Designing a minibinder against a translation elongation factor-like protein

The target was a translation elongation factor-like protein from a Candidatus Acetothermia bacterium, possibly a single domain of it: MAHSEIEIGRVTDFFQRICVAAVKIHAGQALKVGDRICIRGPHTYIEQTVESLEVEHKAVTEVGGGSEVGLLVTLPQAEEEWPANIPRNGNTVHRIQEE

The starting binder was: GNLNRPTLTFKRAEGNELFFRLRASGEVIAKAEKELASLLKKPEVVSVSIKQTGKNDYQLVVKLRDKKDAVAVAFEVGDILDPYLDKDQ

The two are predicted to dock like this:
Amino acid sequence: MAHSEIEIGRVTDFFQRICVAAVKIHAGQALKVGDRICIRGPHTYIEQTVESLEVEHKAVTEVGGGSEVGLLVTLPQAEEEWPANIPRNGNTVHRIQEE
Amino acid sequence: GNLNRPTLTFKRAEGNELFFRLRASGEVIAKAEKELASLLKKPEVVSVSIKQTGKNDYQLVVKLRDKKDAVAVAFEVGDILDPYLDKDQ
């Protein structure tokens, strides 16, 4: 069974104290609670289900293209590992689908 | 870091509960707890509690009605505490 990934946005900031990534959603794409995603960068790979999203300090269940969304990130590694596997500015965010 | 200014670290979400670590003196924690009481004004917040887990080491638990509100509430915790946080965390 094959997986596919569709790039749906990019990380613009990461608020490490609260583990929230700011993600700009590409035009024509969307992200919703329940989606399976991964975050990819030179030092980053995080795969998770979207559990919570926020826009302008309000919880949302879906966000469309052109918006910047706060995404709760479940970090997979112990806090003190180096280099840290955390979202960084410019990392790409992908929706994962089974085909 | 400086125990007169707390450090804040999100640790995990379990169900409807958000767990944060706070490192600070007890006097500073008492002030932080007073400021965090404003979270109880939000209808999505069920409870806010701080428990000591070690010397200068505390656990903050924020219980939500729905875990979908986790990010919005986490931002609010950060915003409330930001004036007090250790810059060198």

All structures and effects on binding described here were predicted by a model, not measured.

The first design, F10T+D69P, was far less likely to bind than the start, by the model. Binder Phe10, in the first strand, had made a backbone hydrogen bond with target Arg17 and packed against Ile18, Cys19 and Leu72, whereas binder Asp69 had only grazed the target. The variant could not be placed reliably. Threonine offers much less hydrophobic surface, and proline may have distorted the second helix, so either swap could have been responsible.

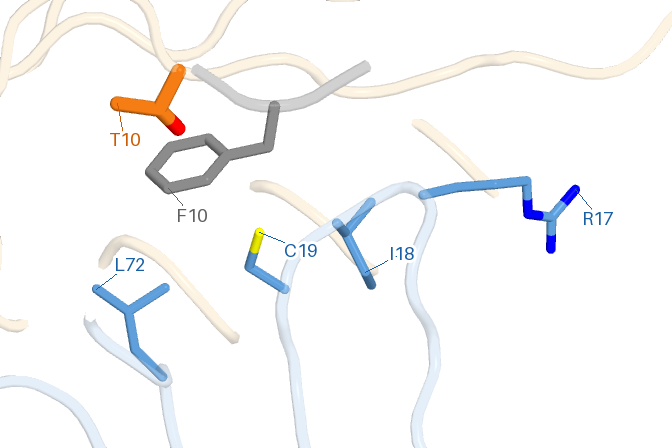
F10T beside target Arg17, Ile18, Cys19 and Leu72, with the old side chain gray, the new one orange and target residues blue. The close-ups each come from a single predicted structure, whose polar contacts are dashed; the text counts only contacts that most of the models share.

F10I+Q89Y was expected to reduce affinity. Ile10 packed on target Arg17, Ile18 and Cys19, but lost Leu72 and the backbone hydrogen bond. At the binder's tail, Tyr89 gave up the hold that glutamine had on target Arg17, and binder Asp86 let go of it too. New packing by binder Thr9 and Ala74 apparently did not compensate.

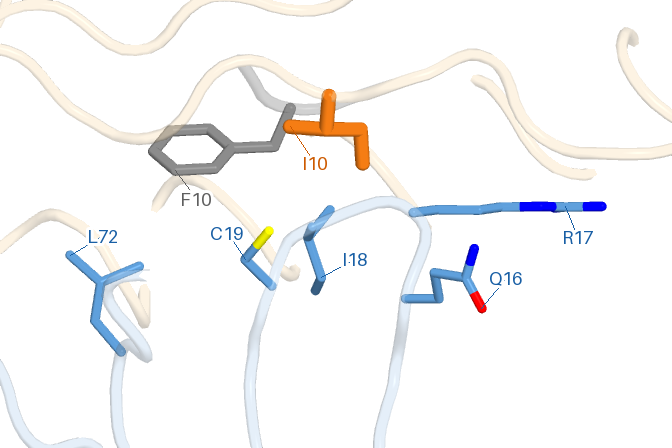
F10I with target Gln16, Arg17, Ile18, Cys19 and Leu72.

L8H+A74I was computed to be unfavorable. Binder position 8 stayed marginal, while Ile74, in the second helix, packed on target Ile18, which alanine had only brushed. However, binder Phe10 lost its backbone bond, Val71 left target Gly70 and Phe75 left target Phe15. The bulkier side chain may have pushed the surfaces apart.

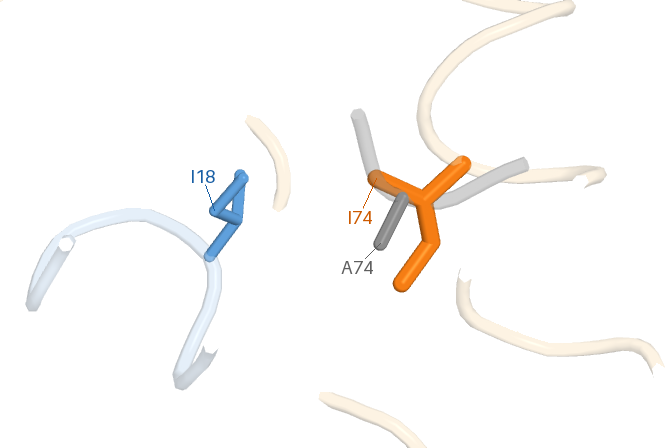
A74I next to target Ile18.

By the model, F75R+L85F was less likely to bind. Phe75, on the binder's second helix, had covered target Phe15, Ile18, Val20 and Glu54. Arginine formed a salt bridge with Glu54 but abandoned Phe15 and Val20, probably a poor trade on a largely hydrophobic patch. In the tail, Phe85 and Gln89 lost their grip on target Arg17, although binder Leu8 and Asp82 picked it up.

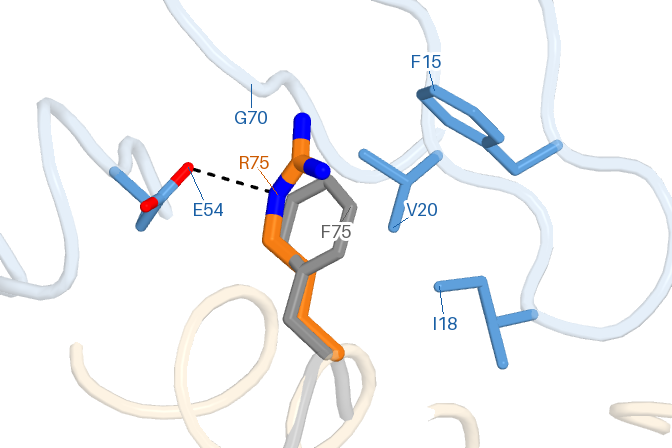
F75R among target Phe15, Ile18, Val20, Glu54 and Gly70.

E35K+F75D was expected to reduce affinity sharply, and gave no dependable complex. Binder Glu35, in the first helix, had made no lasting contact, so suspicion fell on Asp75, which would put a short, negative side chain against the hydrophobic patch and near target Glu54.

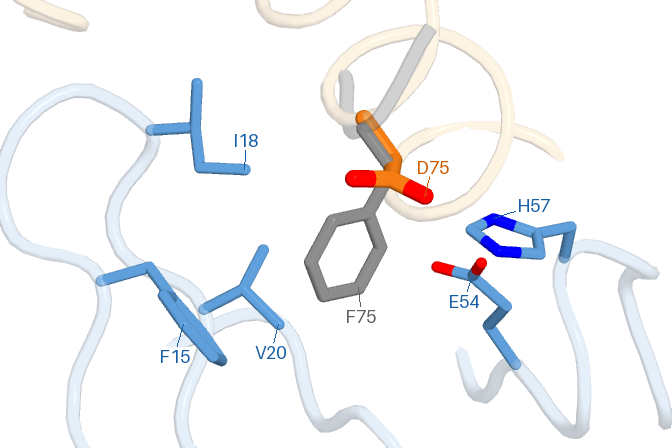
F75D with target Phe15, Ile18, Val20, Glu54 and His57.

The computed effect of K11Y+A72H was unfavorable. Neither residue at binder position 11 engaged the target, and His72, like alanine, only skimmed target Glu54, His57 and Ala59, now also brushing Lys58. Binder Asp82 even gained a salt bridge with target Arg17. The contacts did not explain the decline.

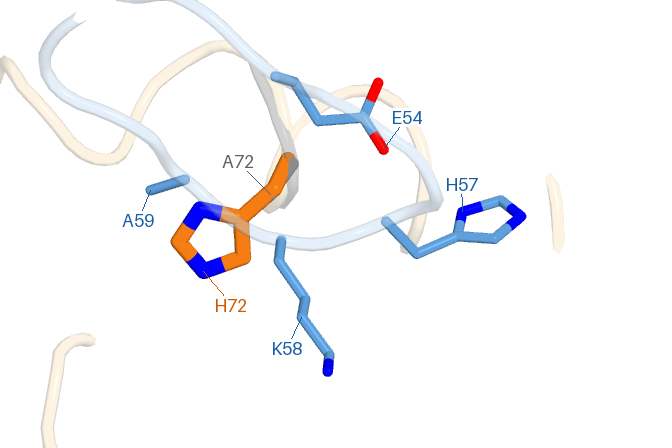
A72H near target Glu54, His57, Lys58 and Ala59.

F20N+Q89M was much less likely to bind, by the model, and its position on the target was uncertain. Binder Phe20, in the second strand, had hardly reached target Ile18, but may have supported the binder's own core. Methionine also lacks the amide that suited binder Gln89 to hydrogen bonding with target Arg17.

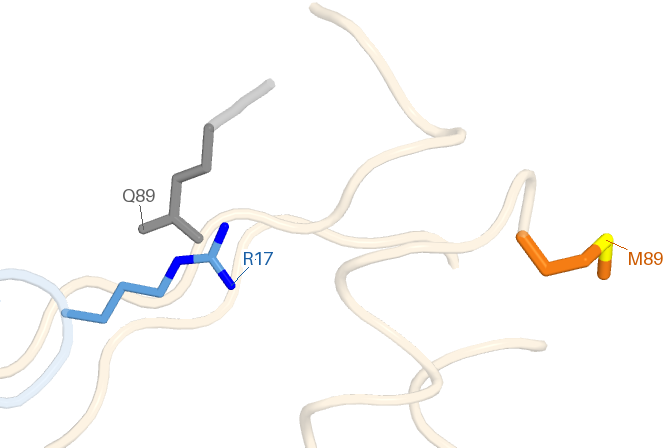
Q89M by target Arg17, with the variant laid onto the earlier design's pose.

R5A+D88N was expected to enhance affinity, and became the template. Neither binder loop position held the target before or after. Binder Asp82 gained a salt bridge with target Arg17, but that bridge had also appeared in poorer designs, so the benefit had no clear structural explanation.

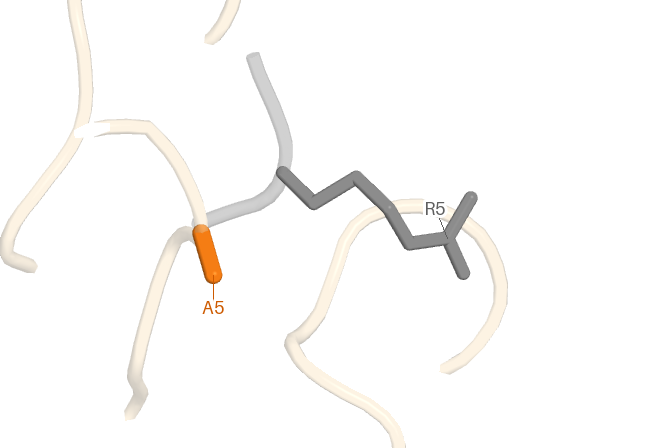
R5A, with the old binder laid onto the new pose and no target residue close enough to draw.

Against this template, A74F+D86Y was computed to be strongly unfavorable, with no reliable docking. Binder Ala74 had been packing on target Ile18, and the backbone of binder Asp86 had bonded to Arg17. A ring at 74 may have been too large, in keeping with the isoleucine design, though tyrosine could also have disturbed the tail.

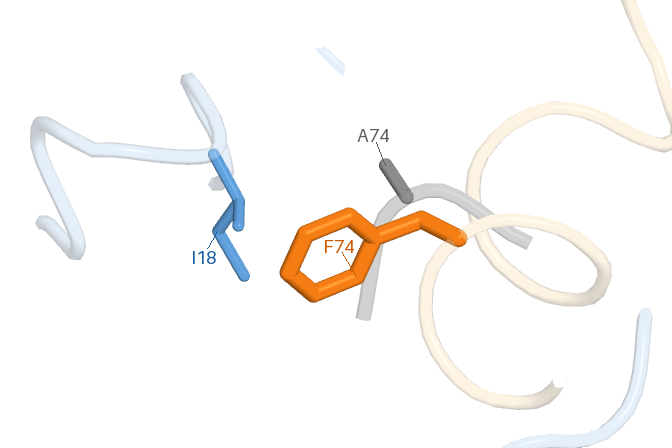
A74F against target Ile18.

K67Y+A70P made binding far less likely, by the model, and again left the arrangement unresolved. In the template, binder Lys67 only grazed target Glu51 and Ser52, while the backbone of binder Ala70 hydrogen-bonded to Ser52. Proline has no amide hydrogen and strains helices, making it a plausible culprit.

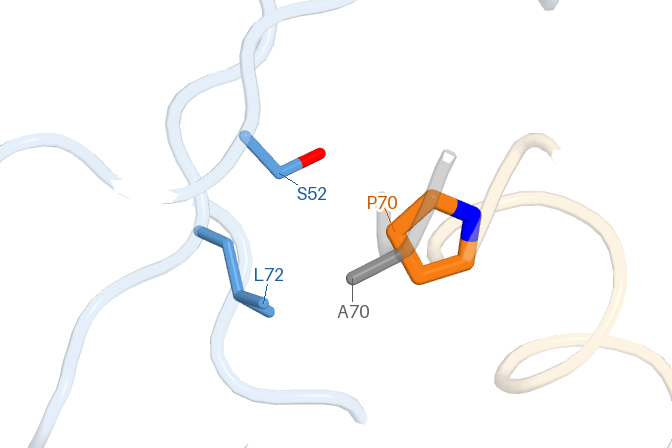
A70P near target Ser52 and Leu72.

T9N+V71T was computed to be favorable and took over as the template. Binder Val71, in the second helix, had packed on target Val20, Ser52, Glu54 and Leu72, with a backbone bond to Ser52. Threonine kept all this, extended the packing to target Leu53, Gly70 and Leu71, and added hydrogen bonds to Ser52 and to the backbones of Ser52 and Leu72. It is shaped like valine but carries a hydroxyl, which probably suited these polar groups along the target's strands. Binder Ala72 also settled onto target Glu54. Meanwhile, Asn9 surrendered Thr9's contacts with target Glu79 and Trp82, and the binder's Asp82 salt bridge disappeared. The contacts pointed toward Thr71, though the swaps were not separated.

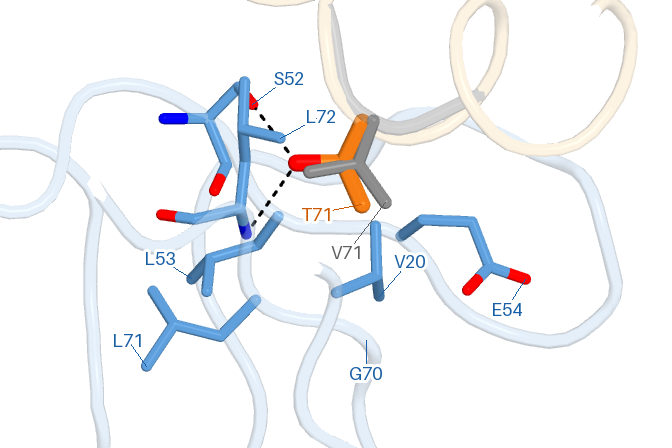
V71T surrounded by target Val20, Ser52, Leu53, Glu54, Gly70, Leu71 and Leu72.

K67E+A70S+A74Y was expected to reduce affinity greatly, and no trustworthy complex emerged. Binder Lys67 had by now formed a salt bridge with target Glu51, which glutamate would turn into repulsion. The binder's two alanines lay close to the target, 70 by Ser52 and Leu72, and 74 by Ile18, Val20 and Leu72, so enlarging them may have added crowding.

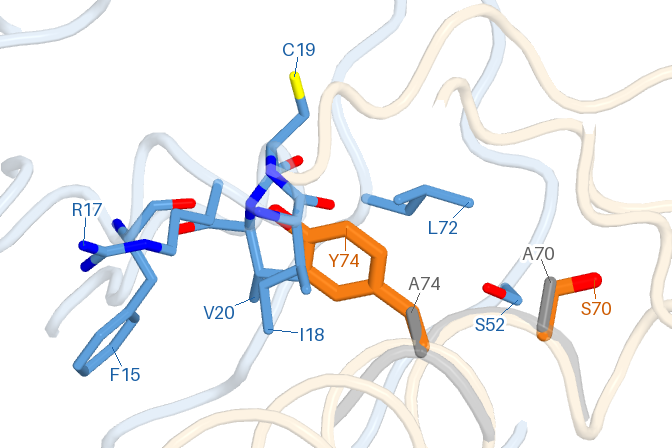
A74Y and A70S with target Phe15, Arg17, Ile18, Cys19, Val20, Ser52 and Leu72, the variant laid onto the earlier design's pose.

The model rated F10L+K67H+T71Q less likely to bind. Leu10 kept the backbone bond to target Arg17 but, like isoleucine, fell short of Leu72. His67 lost the salt bridge with target Glu51. Gln71 still hydrogen-bonded to target Ser52 and now to the Gly70 backbone, but its longer side chain packed less extensively than threonine. Small gains elsewhere in the helix apparently did not offset these losses.

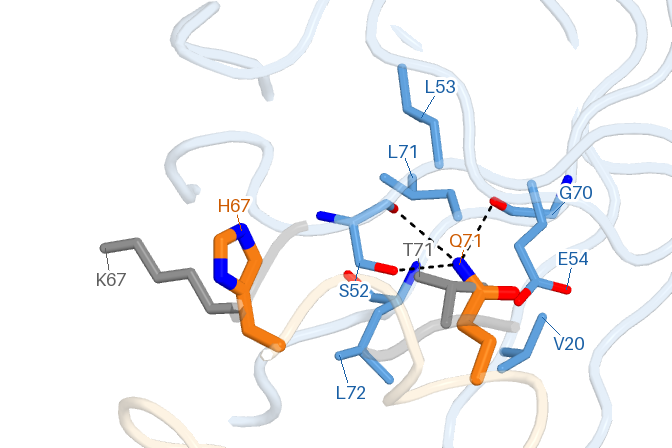
T71Q and K67H, with target Val20, Ser52, Leu53, Glu54, Gly70, Leu71 and Leu72.

A5R+T71V, which restored two starting residues, was computed to be markedly unfavorable. Binder Arg5 made no stable contact. Val71 kept most of the packing but lost target Leu53 and the added hydrogen bonds, and binder Ala72 slipped off target Glu54. This supported a role for the hydroxyl, although an indirect effect of position 5 could not be excluded.

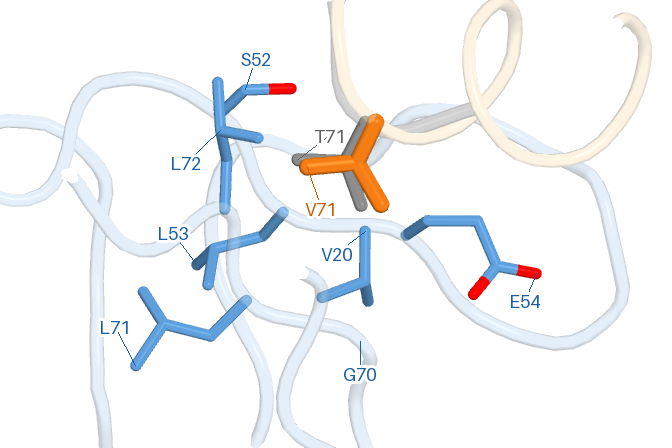
T71V among target Val20, Ser52, Leu53, Glu54, Gly70, Leu71 and Leu72.

E76D+G78S+D82E, all in the binder's second helix, was expected to enhance affinity and became the template. Ser78 packed on target Ile18, which glycine had barely reached, and binder Ala74 closed onto the same residue. Asp76 stayed out of contact, Glu82 only brushed target Arg17, and binder Thr71 lost its packing on target Leu71. Serine may have filled a small gap and steadied the helix, but its share of the gain was not isolated.

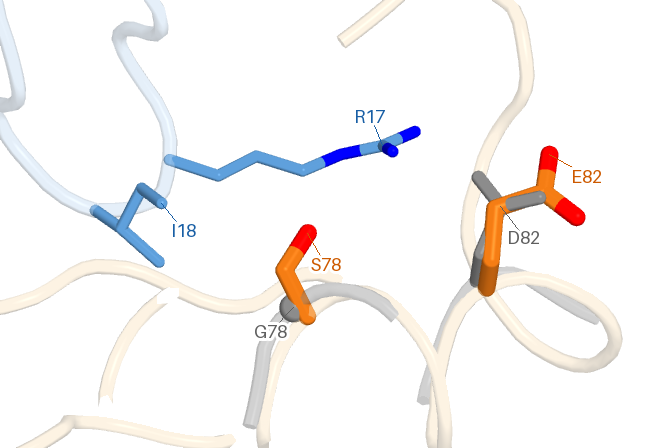
G78S and D82E beside target Arg17 and Ile18.

S25N+N56Y left predicted affinity essentially unchanged, and the template was kept. Both binder loop positions stayed clear of the target before and after.

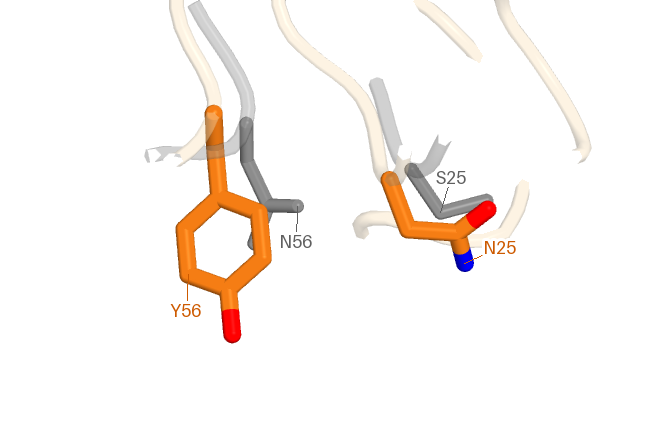
S25N and N56Y, with no target residue close enough to draw.

The best design overall carried R5A+T9N+V71T+E76D+G78S+D82E+D88N. By the model it was far more likely to bind than the start, and its interface was predicted with confidence.

Its sequence was: GNLNAPTLNFKRAEGNELFFRLRASGEVIAKAEKELASLLKKPEVVSVSIKQTGKNDYQLVVKLRDKKDATAVAFDVSDILEPYLDKNQ

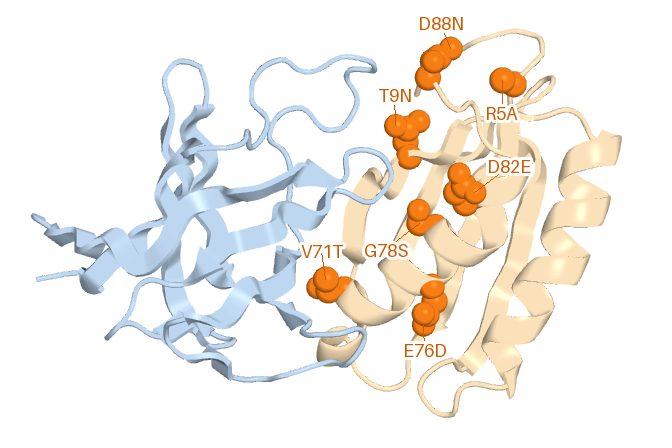
The whole final complex, with the target pale blue, the binder pale orange and side chains that differ from the start as orange spheres.

For this target, the predictions favored a helix laid against the strands, flanked by a binder strand and tail holding target Arg17. They favored phenylalanine at binder position 10, against target Ile18, Cys19 and Leu72, and at 75, over Phe15, Ile18, Val20 and Glu54. Binder position 71 did best as threonine, compact and able to hydrogen-bond with target Ser52, which the binder backbone at 68 and 70 also engaged. The preferred design had Lys67 paired with target Glu51, small residues at 70, 72, 74 and 78, and Leu85, Asp86 and Gln89 around target Arg17. Since swaps always came in groups, the warnings are inferences: avoid smaller side chains at 10, charge at 75, bulk at 74, proline in the contact helix, and losing either the positive charge at 67 or the tail's hydrogen bonds.